# Side-chain swaps in a nanobody against endolysin

The target was endolysin: MAKFKLNEQRRAFLDAIAYCEGTDNGRQQTRNHGYDVVVGGSLFSDYSKHPDRLVRLRPGLSSTAAGRYQLLSRYYDVYKKQLGLPDFGPDSQDQIALQQISERKALEDIDAGRIESAVAKCNKTWASLPGSPYGQHTYSMAVFLEQFRKAGGKVAA

The starting nanobody, numbered sequentially along its chain, was: QVQLVESGGGMVQPGGSLRLSCAASGFDFSIYSFSWVRRAPGKGPEWVSYINDLGGRTLYADSVKGRFTISRDNAKNTLYLQMNSLKPEDTALYYCARHPGQSDYLGYWGQGTQVTVSS

Structure prediction before any mutation:
Amino acid sequence: MAKFKLNEQRRAFLDAIAYCEGTDNGRQQTRNHGYDVVVGGSLFSDYSKHPDRLVRLRPGLSSTAAGRYQLLSRYYDVYKKQLGLPDFGPDSQDQIALQQISERKALEDIDAGRIESAVAKCNKTWASLPGSPYGQHTYSMAVFLEQFRKAGGKVAA
Amino acid sequence: QVQLVESGGGMVQPGGSLRLSCAASGFDFSIYSFSWVRRAPGKGPEWVSYINDLGGRTLYADSVKGRFTISRDNAKNTLYLQMNSLKPEDTALYYCARHPGQSDYLGYWGQGTQVTVSS
Repeated sequence: MAKFKLNEQRRAFLDAIAYCEGTDNGRQQTRNHGYDVVVGGSLFSDYSKHPDRLVRLRPGLSSTAAGRYQLLSRYYDVYKKQLGLPDFGPDSQDQIALQQISERKALEDIDAGRIESAVAKCNKTWASLPGSPYGQHTYSMAVFLEQFRKAGGKVAA
Repeated sequence: QVQLVESGGGMVQPGGSLRLSCAASGFDFSIYSFSWVRRAPGKGPEWVSYINDLGGRTLYADSVKGRFTISRDNAKNTLYLQMNSLKPEDTALYYCARHPGQSDYLGYWGQGTQVTVSS
């Protein structure tokens, strides 16, 4: 069975990540809520494995990021083995993202509604998140929280 | 000015060991992930190993699994590669490389340190 329970807080956090990563934001073409998106905006259809497409985004920058949470291909085989995943389908993508959040020690923060803390811990995994230190375009904390709440998440007082 | 300086290479016999170091300066070492990459004579670059910023996620090429160990010391701004059970096929110029964010692309490289494995 799946390692991580996908409760309402965790689903909402994942939805906000997908918004910030641009895969499920109402503007990106997708057949399935961003789970089929390759970096740069093209789609894939074979969920049996990570598509492993290297996309040149600009001189000096390329990426294999794919799926709703933009997983790099170098991570897929390790997470598939670690988590016992059958494929790269939506459920498998959710489990990998939750494992990455767990490695940042942010699951308890998410469950407890400490969302600014969770974002600060996770913004080294997803560079589009508020406060990410890599010099890429990021969203504000206000936008992240708006999407989190819209998806049913609750922020602690 | 990002600087990465590899050291610790040399000549060893098959079955020997070496520990490579990569000293980093000019940036916040603790928030970046790194790879070791090698270039054998007459060949293109081959990715060897990866470590994330926290140090808890490591990856290895199949050709080196079980023999090489990547590690980092964030207090010393230093990346390491412990190489055991060396084979002639491991002969190469070894580079440390900093990943630009979450990209697969290796944007900053050092000058390299030569490892030679021969009888």

All structures and binding effects here were predicted by a model, and experiments might show something different.

## The CDR loops and their target contacts

The first variant, I31L+H99F, changed two binder loops. In CDR1, I31 had packed against the target's K124 and P133, with a backbone hydrogen bond to Y134; in CDR3, H99 had only grazed target R74. The variant underperformed badly in silico against the starting design, which remained the reference, meaning the best design so far. The model could not place it confidently, and neither swap could be blamed individually.

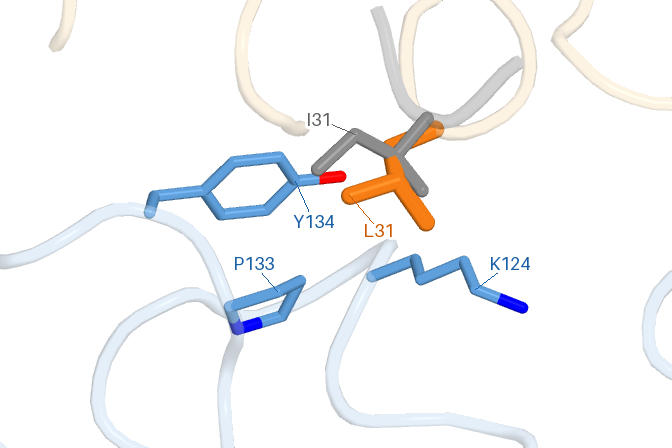
I31L beside target K124, P133 and Y134, with the old side chain gray, the new one orange and target residues blue. In every panel, a dashed line is a polar contact in that particular model; the text counts only contacts that most of the models share.

D53Y replaced a CDR2 aspartate that formed a salt bridge with target R104. Predicted affinity was far lower. No reliable pose emerged, but a neutral tyrosine cannot pair with arginine's positive charge as a carboxylate does, which probably mattered.

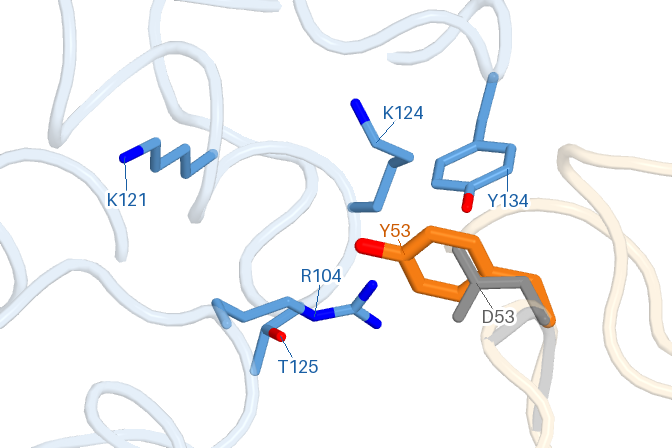
D53Y laid onto the reference pose, near target R104, K124 and T125.

I31F put an aromatic ring in place of the isoleucine lying against target K124 and P133. The modelled interaction got weaker. The ring's contacts were uncertain, though it may have suited that surface less well than a compact, branched side chain.

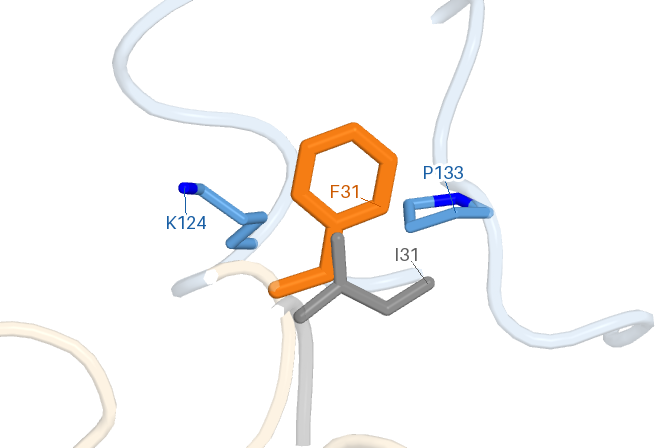
I31F with target K124 and P133.

In CDR3, G101R changed a glycine that just brushed target Y134. This swap was expected to reduce affinity. The binding geometry was unresolved; arginine may have lacked room, or the loop may have needed glycine's backbone freedom.

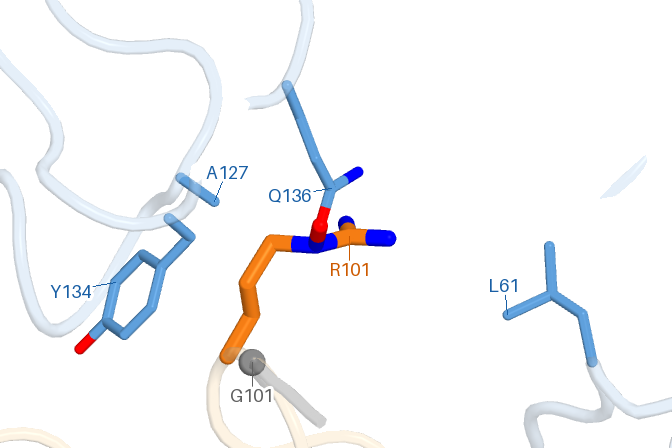
G101R with target L61, A127, Y134 and Q136.

D104S+Y105R altered two CDR3 neighbours. D104 had formed a salt bridge with target R74 and nestled against T64, hydrogen-bonding to its side chain and backbone, while binder Y105 had rested on target G60 and L61. The pair underperformed in silico and gave no dependable pose. Removing a negative charge and adding a positive one near R74 could have been unfavourable, but the swaps' effects were not separable.

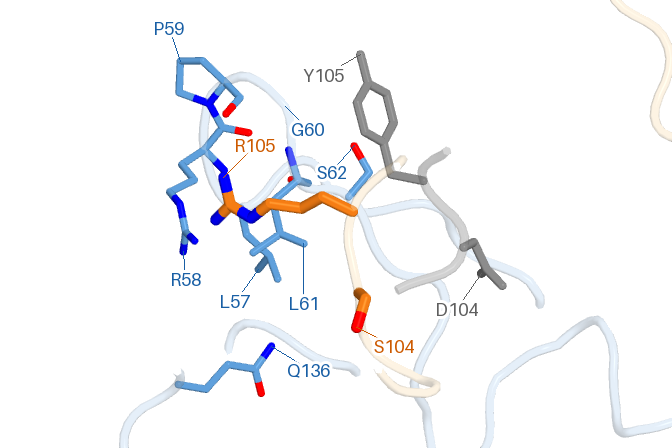
D104S+Y105R overlaid on the reference pose, with target residues including G60, L61 and S62.

R57S shortened a CDR2 arginine that lay across target Y75, V78 and Y79, hydrogen-bonded to Q82 and formed a salt bridge with E103. The modelled interaction became much weaker. Although no new contacts could be assigned, serine was probably too small and polar to cover the patch formed by the valine and tyrosines.

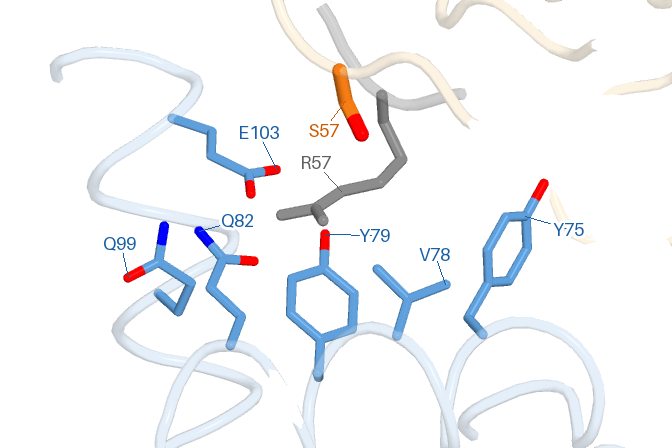
R57S with target Y75, V78, Y79, Q82 and E103.

D53W exchanged the binder's partner for target R104 for a tryptophan. Predicted affinity fell sharply, and the model settled on no clear arrangement. As with tyrosine, either lost charge or added bulk might have been responsible.

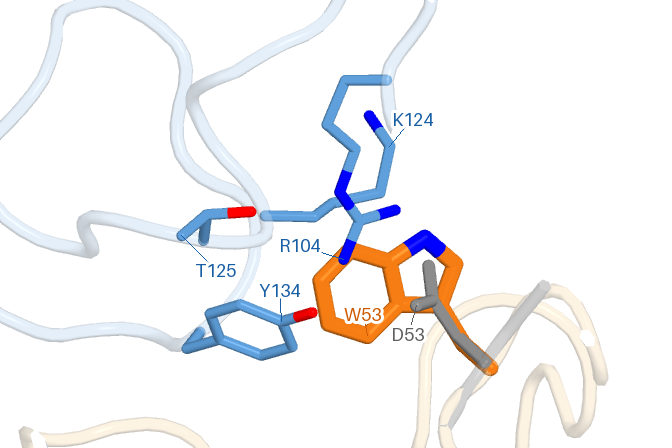
D53W superimposed on the reference pose, beside target R104, K124, T125 and Y134.

I31M substituted a flexible, unbranched side chain for the isoleucine touching target K124 and P133. It underperformed by a wide margin in silico, with no trustworthy pose. Taken with I31F, this suggested that the site favoured isoleucine's particular shape, with hydrophobicity alone being insufficient.

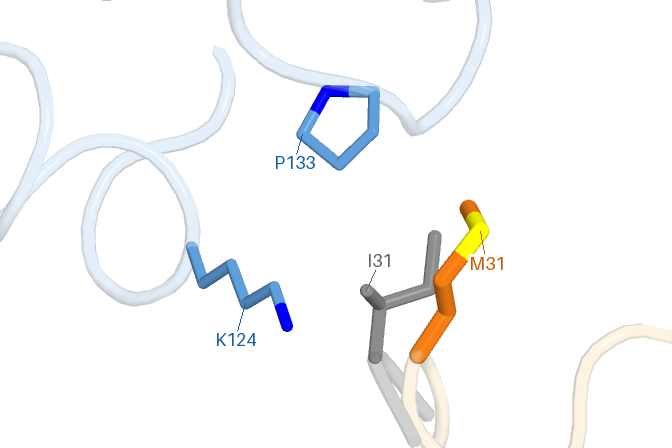
I31M beside target K124 and P133.

D104Q+Y105H returned to the aspartate that engaged target T64 and R74 and the tyrosine over G60 and L61. Predicted affinity was lower. The new contacts remained unclear, but glutamine lacks the negative charge and histidine offers a smaller ring, so either could have contributed.

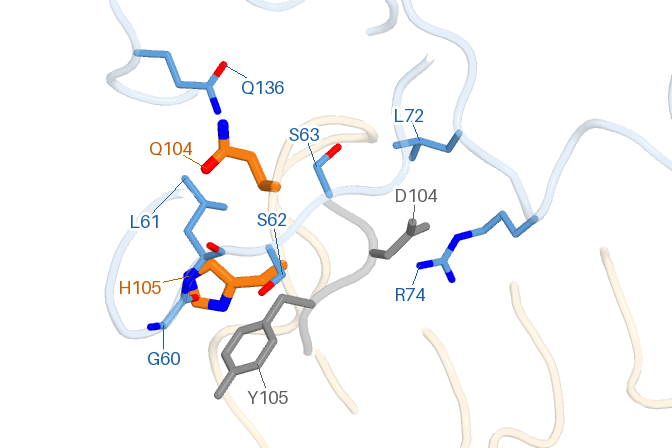
D104Q+Y105H laid onto the reference pose, near target G60, L61, S63 and R74.

D104T changed only the aspartate bridging target T64 and R74, leaving binder Y105 alone. The modelled interaction weakened. Even without a firm pose, this showed that position 104 mattered by itself, plausibly because a carboxylate can accept hydrogen bonds and form a salt bridge at once.

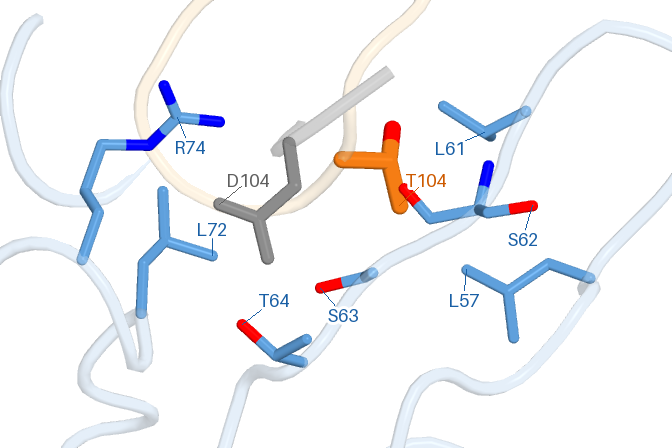
D104T overlaid on the reference pose, with target S63, T64, L72 and R74.

D53S put a small, neutral residue in place of the aspartate paired with target R104. It was expected to reduce affinity greatly, and its placement was uncertain. Since serine fared as poorly as the large aromatics, loss of the salt bridge was the simplest explanation for all three.

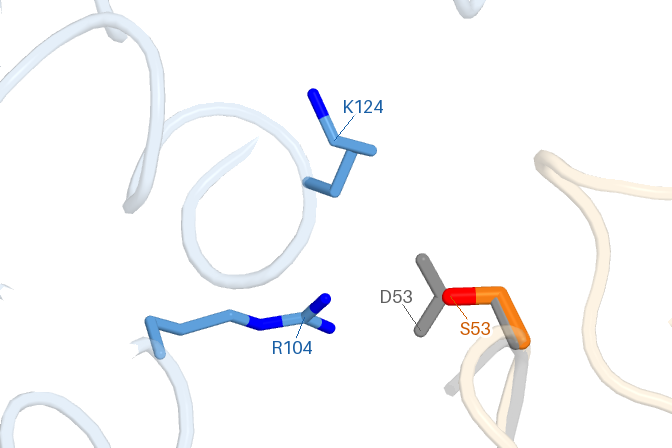
D53S superimposed on the reference pose, beside target R104 and K124.

## Around the target's Y79 and E103

R57I introduced a branched hydrocarbon where arginine had covered target Y75, V78 and Y79 and made polar contacts with Q82 and E103. Predicted affinity was far higher, and this variant became the reference. I57 kept the packing on all three patch residues while giving up both polar contacts. Elsewhere, binder L54 gained contact with target E103, and binder Q102 lost its hydrogen bond to the backbone of target T125.

Serine and isoleucine both removed the charge, yet had opposite outcomes, so nonpolar coverage appeared to be what position 57 needed. A salt bridge can yield little when its partners must shed water and hold still to form it.

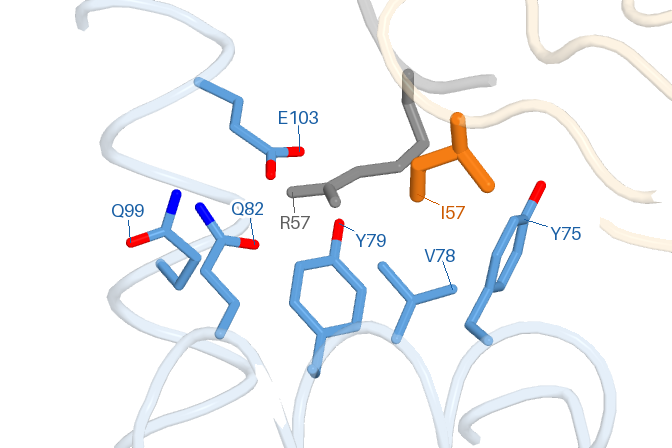
R57I with target Y75, V78, Y79, Q82 and E103.

L54F enlarged the CDR2 leucine that now sat against target E103 and R104. The variant greatly underperformed the new reference in silico. F54 touched the same two residues, and binder Q102 regained its hydrogen bond to target T125, so the contacts did not explain the drop.

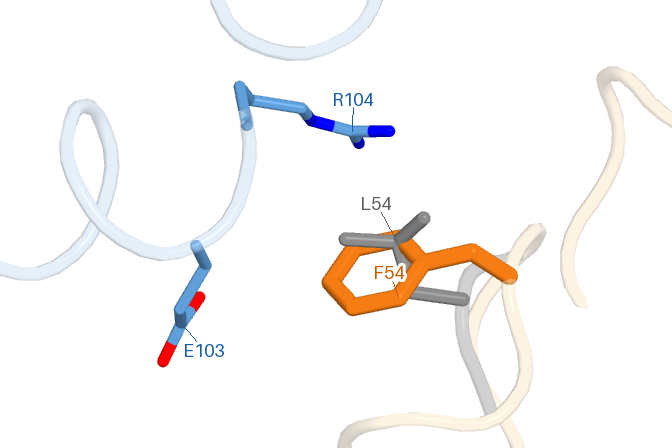
L54F beside target E103 and R104.

G56L+H99Y changed a CDR2 glycine with no lasting target contact and the CDR3 histidine that skimmed target R74. The modelled interaction got stronger, and both swaps were carried forward. L56 now packed against target E103, and Y99 against R74. Charged side chains also have carbon stems available for packing, and covering these may have helped, though neither swap was tested alone.

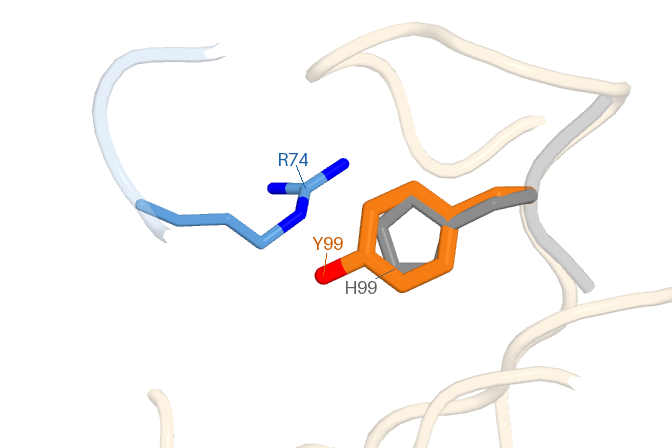
H99Y beside target R74.

L54Y replaced the leucine against target E103 and R104 with a ring bearing a hydroxyl. Predicted affinity dropped, so leucine stayed. Y54 retained both packing partners and added a hydrogen bond to E103. With both aromatics falling short despite keeping their contacts, a flat ring perhaps fitted here less comfortably than leucine.

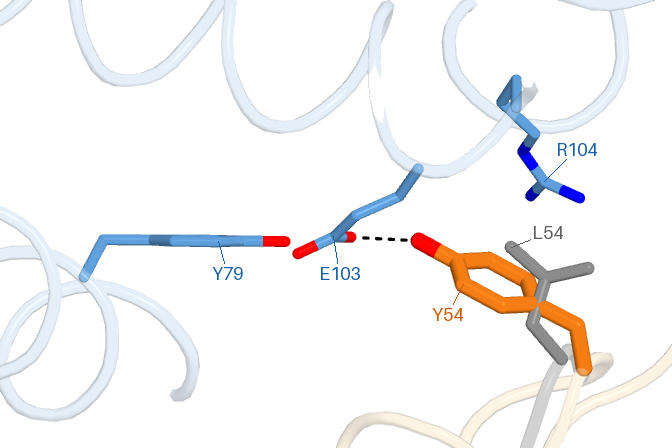
L54Y with target Y79, E103 and R104.

## Around the target's Y134 and R74

Q102P altered a CDR3 glutamine that, in the current reference, leaned on target T125 and hydrogen-bonded to the backbone of K124. The swap was expected to enhance affinity and joined the reference. P102 packed against target A127 and Y134 instead. Its nonpolar ring probably suited those neighbours, and its restricted backbone may have steadied the loop.

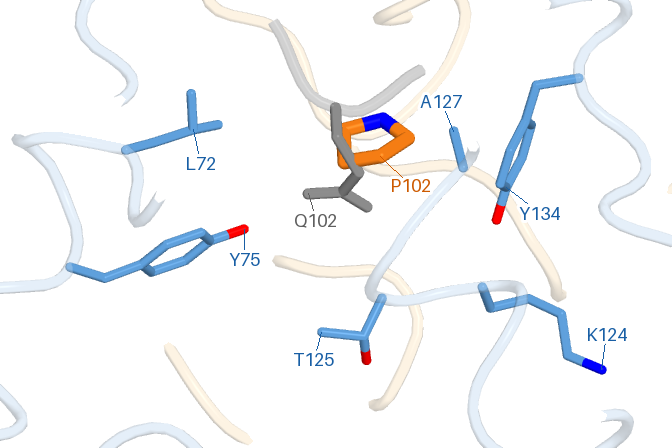
Q102P with target K124, T125, A127 and Y134.

Y50R replaced a CDR2 tyrosine that lay against target R74 and Y75 and hydrogen-bonded to the latter. The modelled interaction got far weaker, and the swap was dropped. R50 kept those contacts but brought a positive charge close to R74. That target arginine also lost its packing with binder Y99 and its hydrogen bond to the backbone of binder S103, although binder D104 gained contact with target L72. Charge repulsion likely disturbed the cluster around R74.

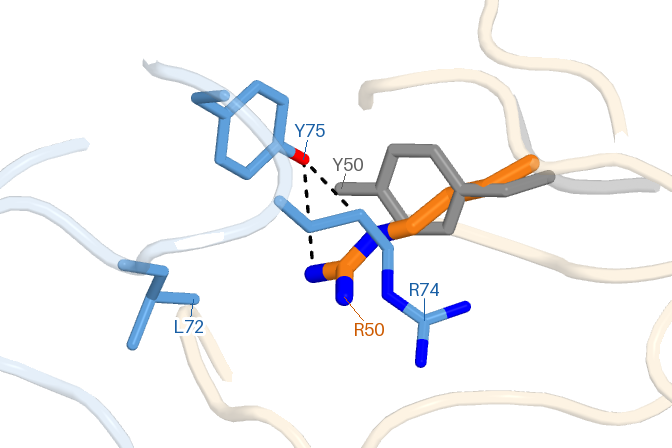
Y50R with target L72, R74 and Y75.

## The whole interface

The best design overall carried G56L+R57I+H99Y+Q102P. It far outperformed the start in silico, and its interface was predicted with confidence.

Its sequence was: QVQLVESGGGMVQPGGSLRLSCAASGFDFSIYSFSWVRRAPGKGPEWVSYINDLGLITLYADSVKGRFTISRDNAKNTLYLQMNSLKPEDTALYYCARYPGPSDYLGYWGQGTQVTVSS

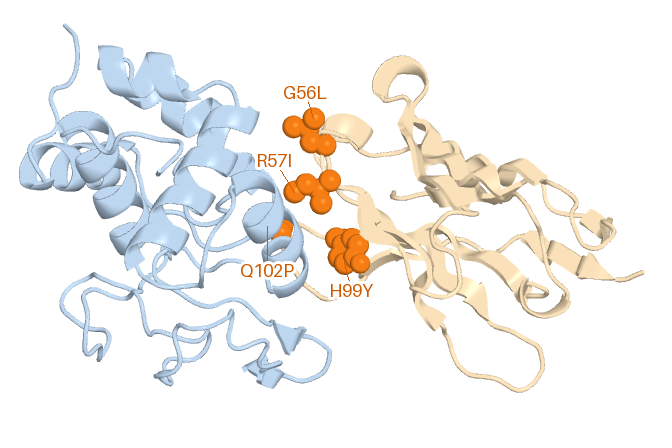
The final complex, with the target pale blue, the binder pale orange and side chains that differ from the start as orange spheres.

The predictions favoured aspartates at binder positions 53 and 104, paired with target R104 and R74 respectively. Around R74 they also favoured the binder's Y50 over a positive charge, along with Y99, whose benefit was seen only together with L56.

Elsewhere they favoured nonpolar binder side chains of the right shape: I57 on the target's Y75, V78 and Y79; L54 on E103 and R104; L56 on E103; I31 on K124 and P133; and P102 on A127 and Y134. By the same predictions, the changes to avoid were neutralising either aspartate, shrinking position 57 to serine, replacing I31 with other hydrophobic shapes, putting an aromatic ring at 54, and introducing arginine at 50 or 101.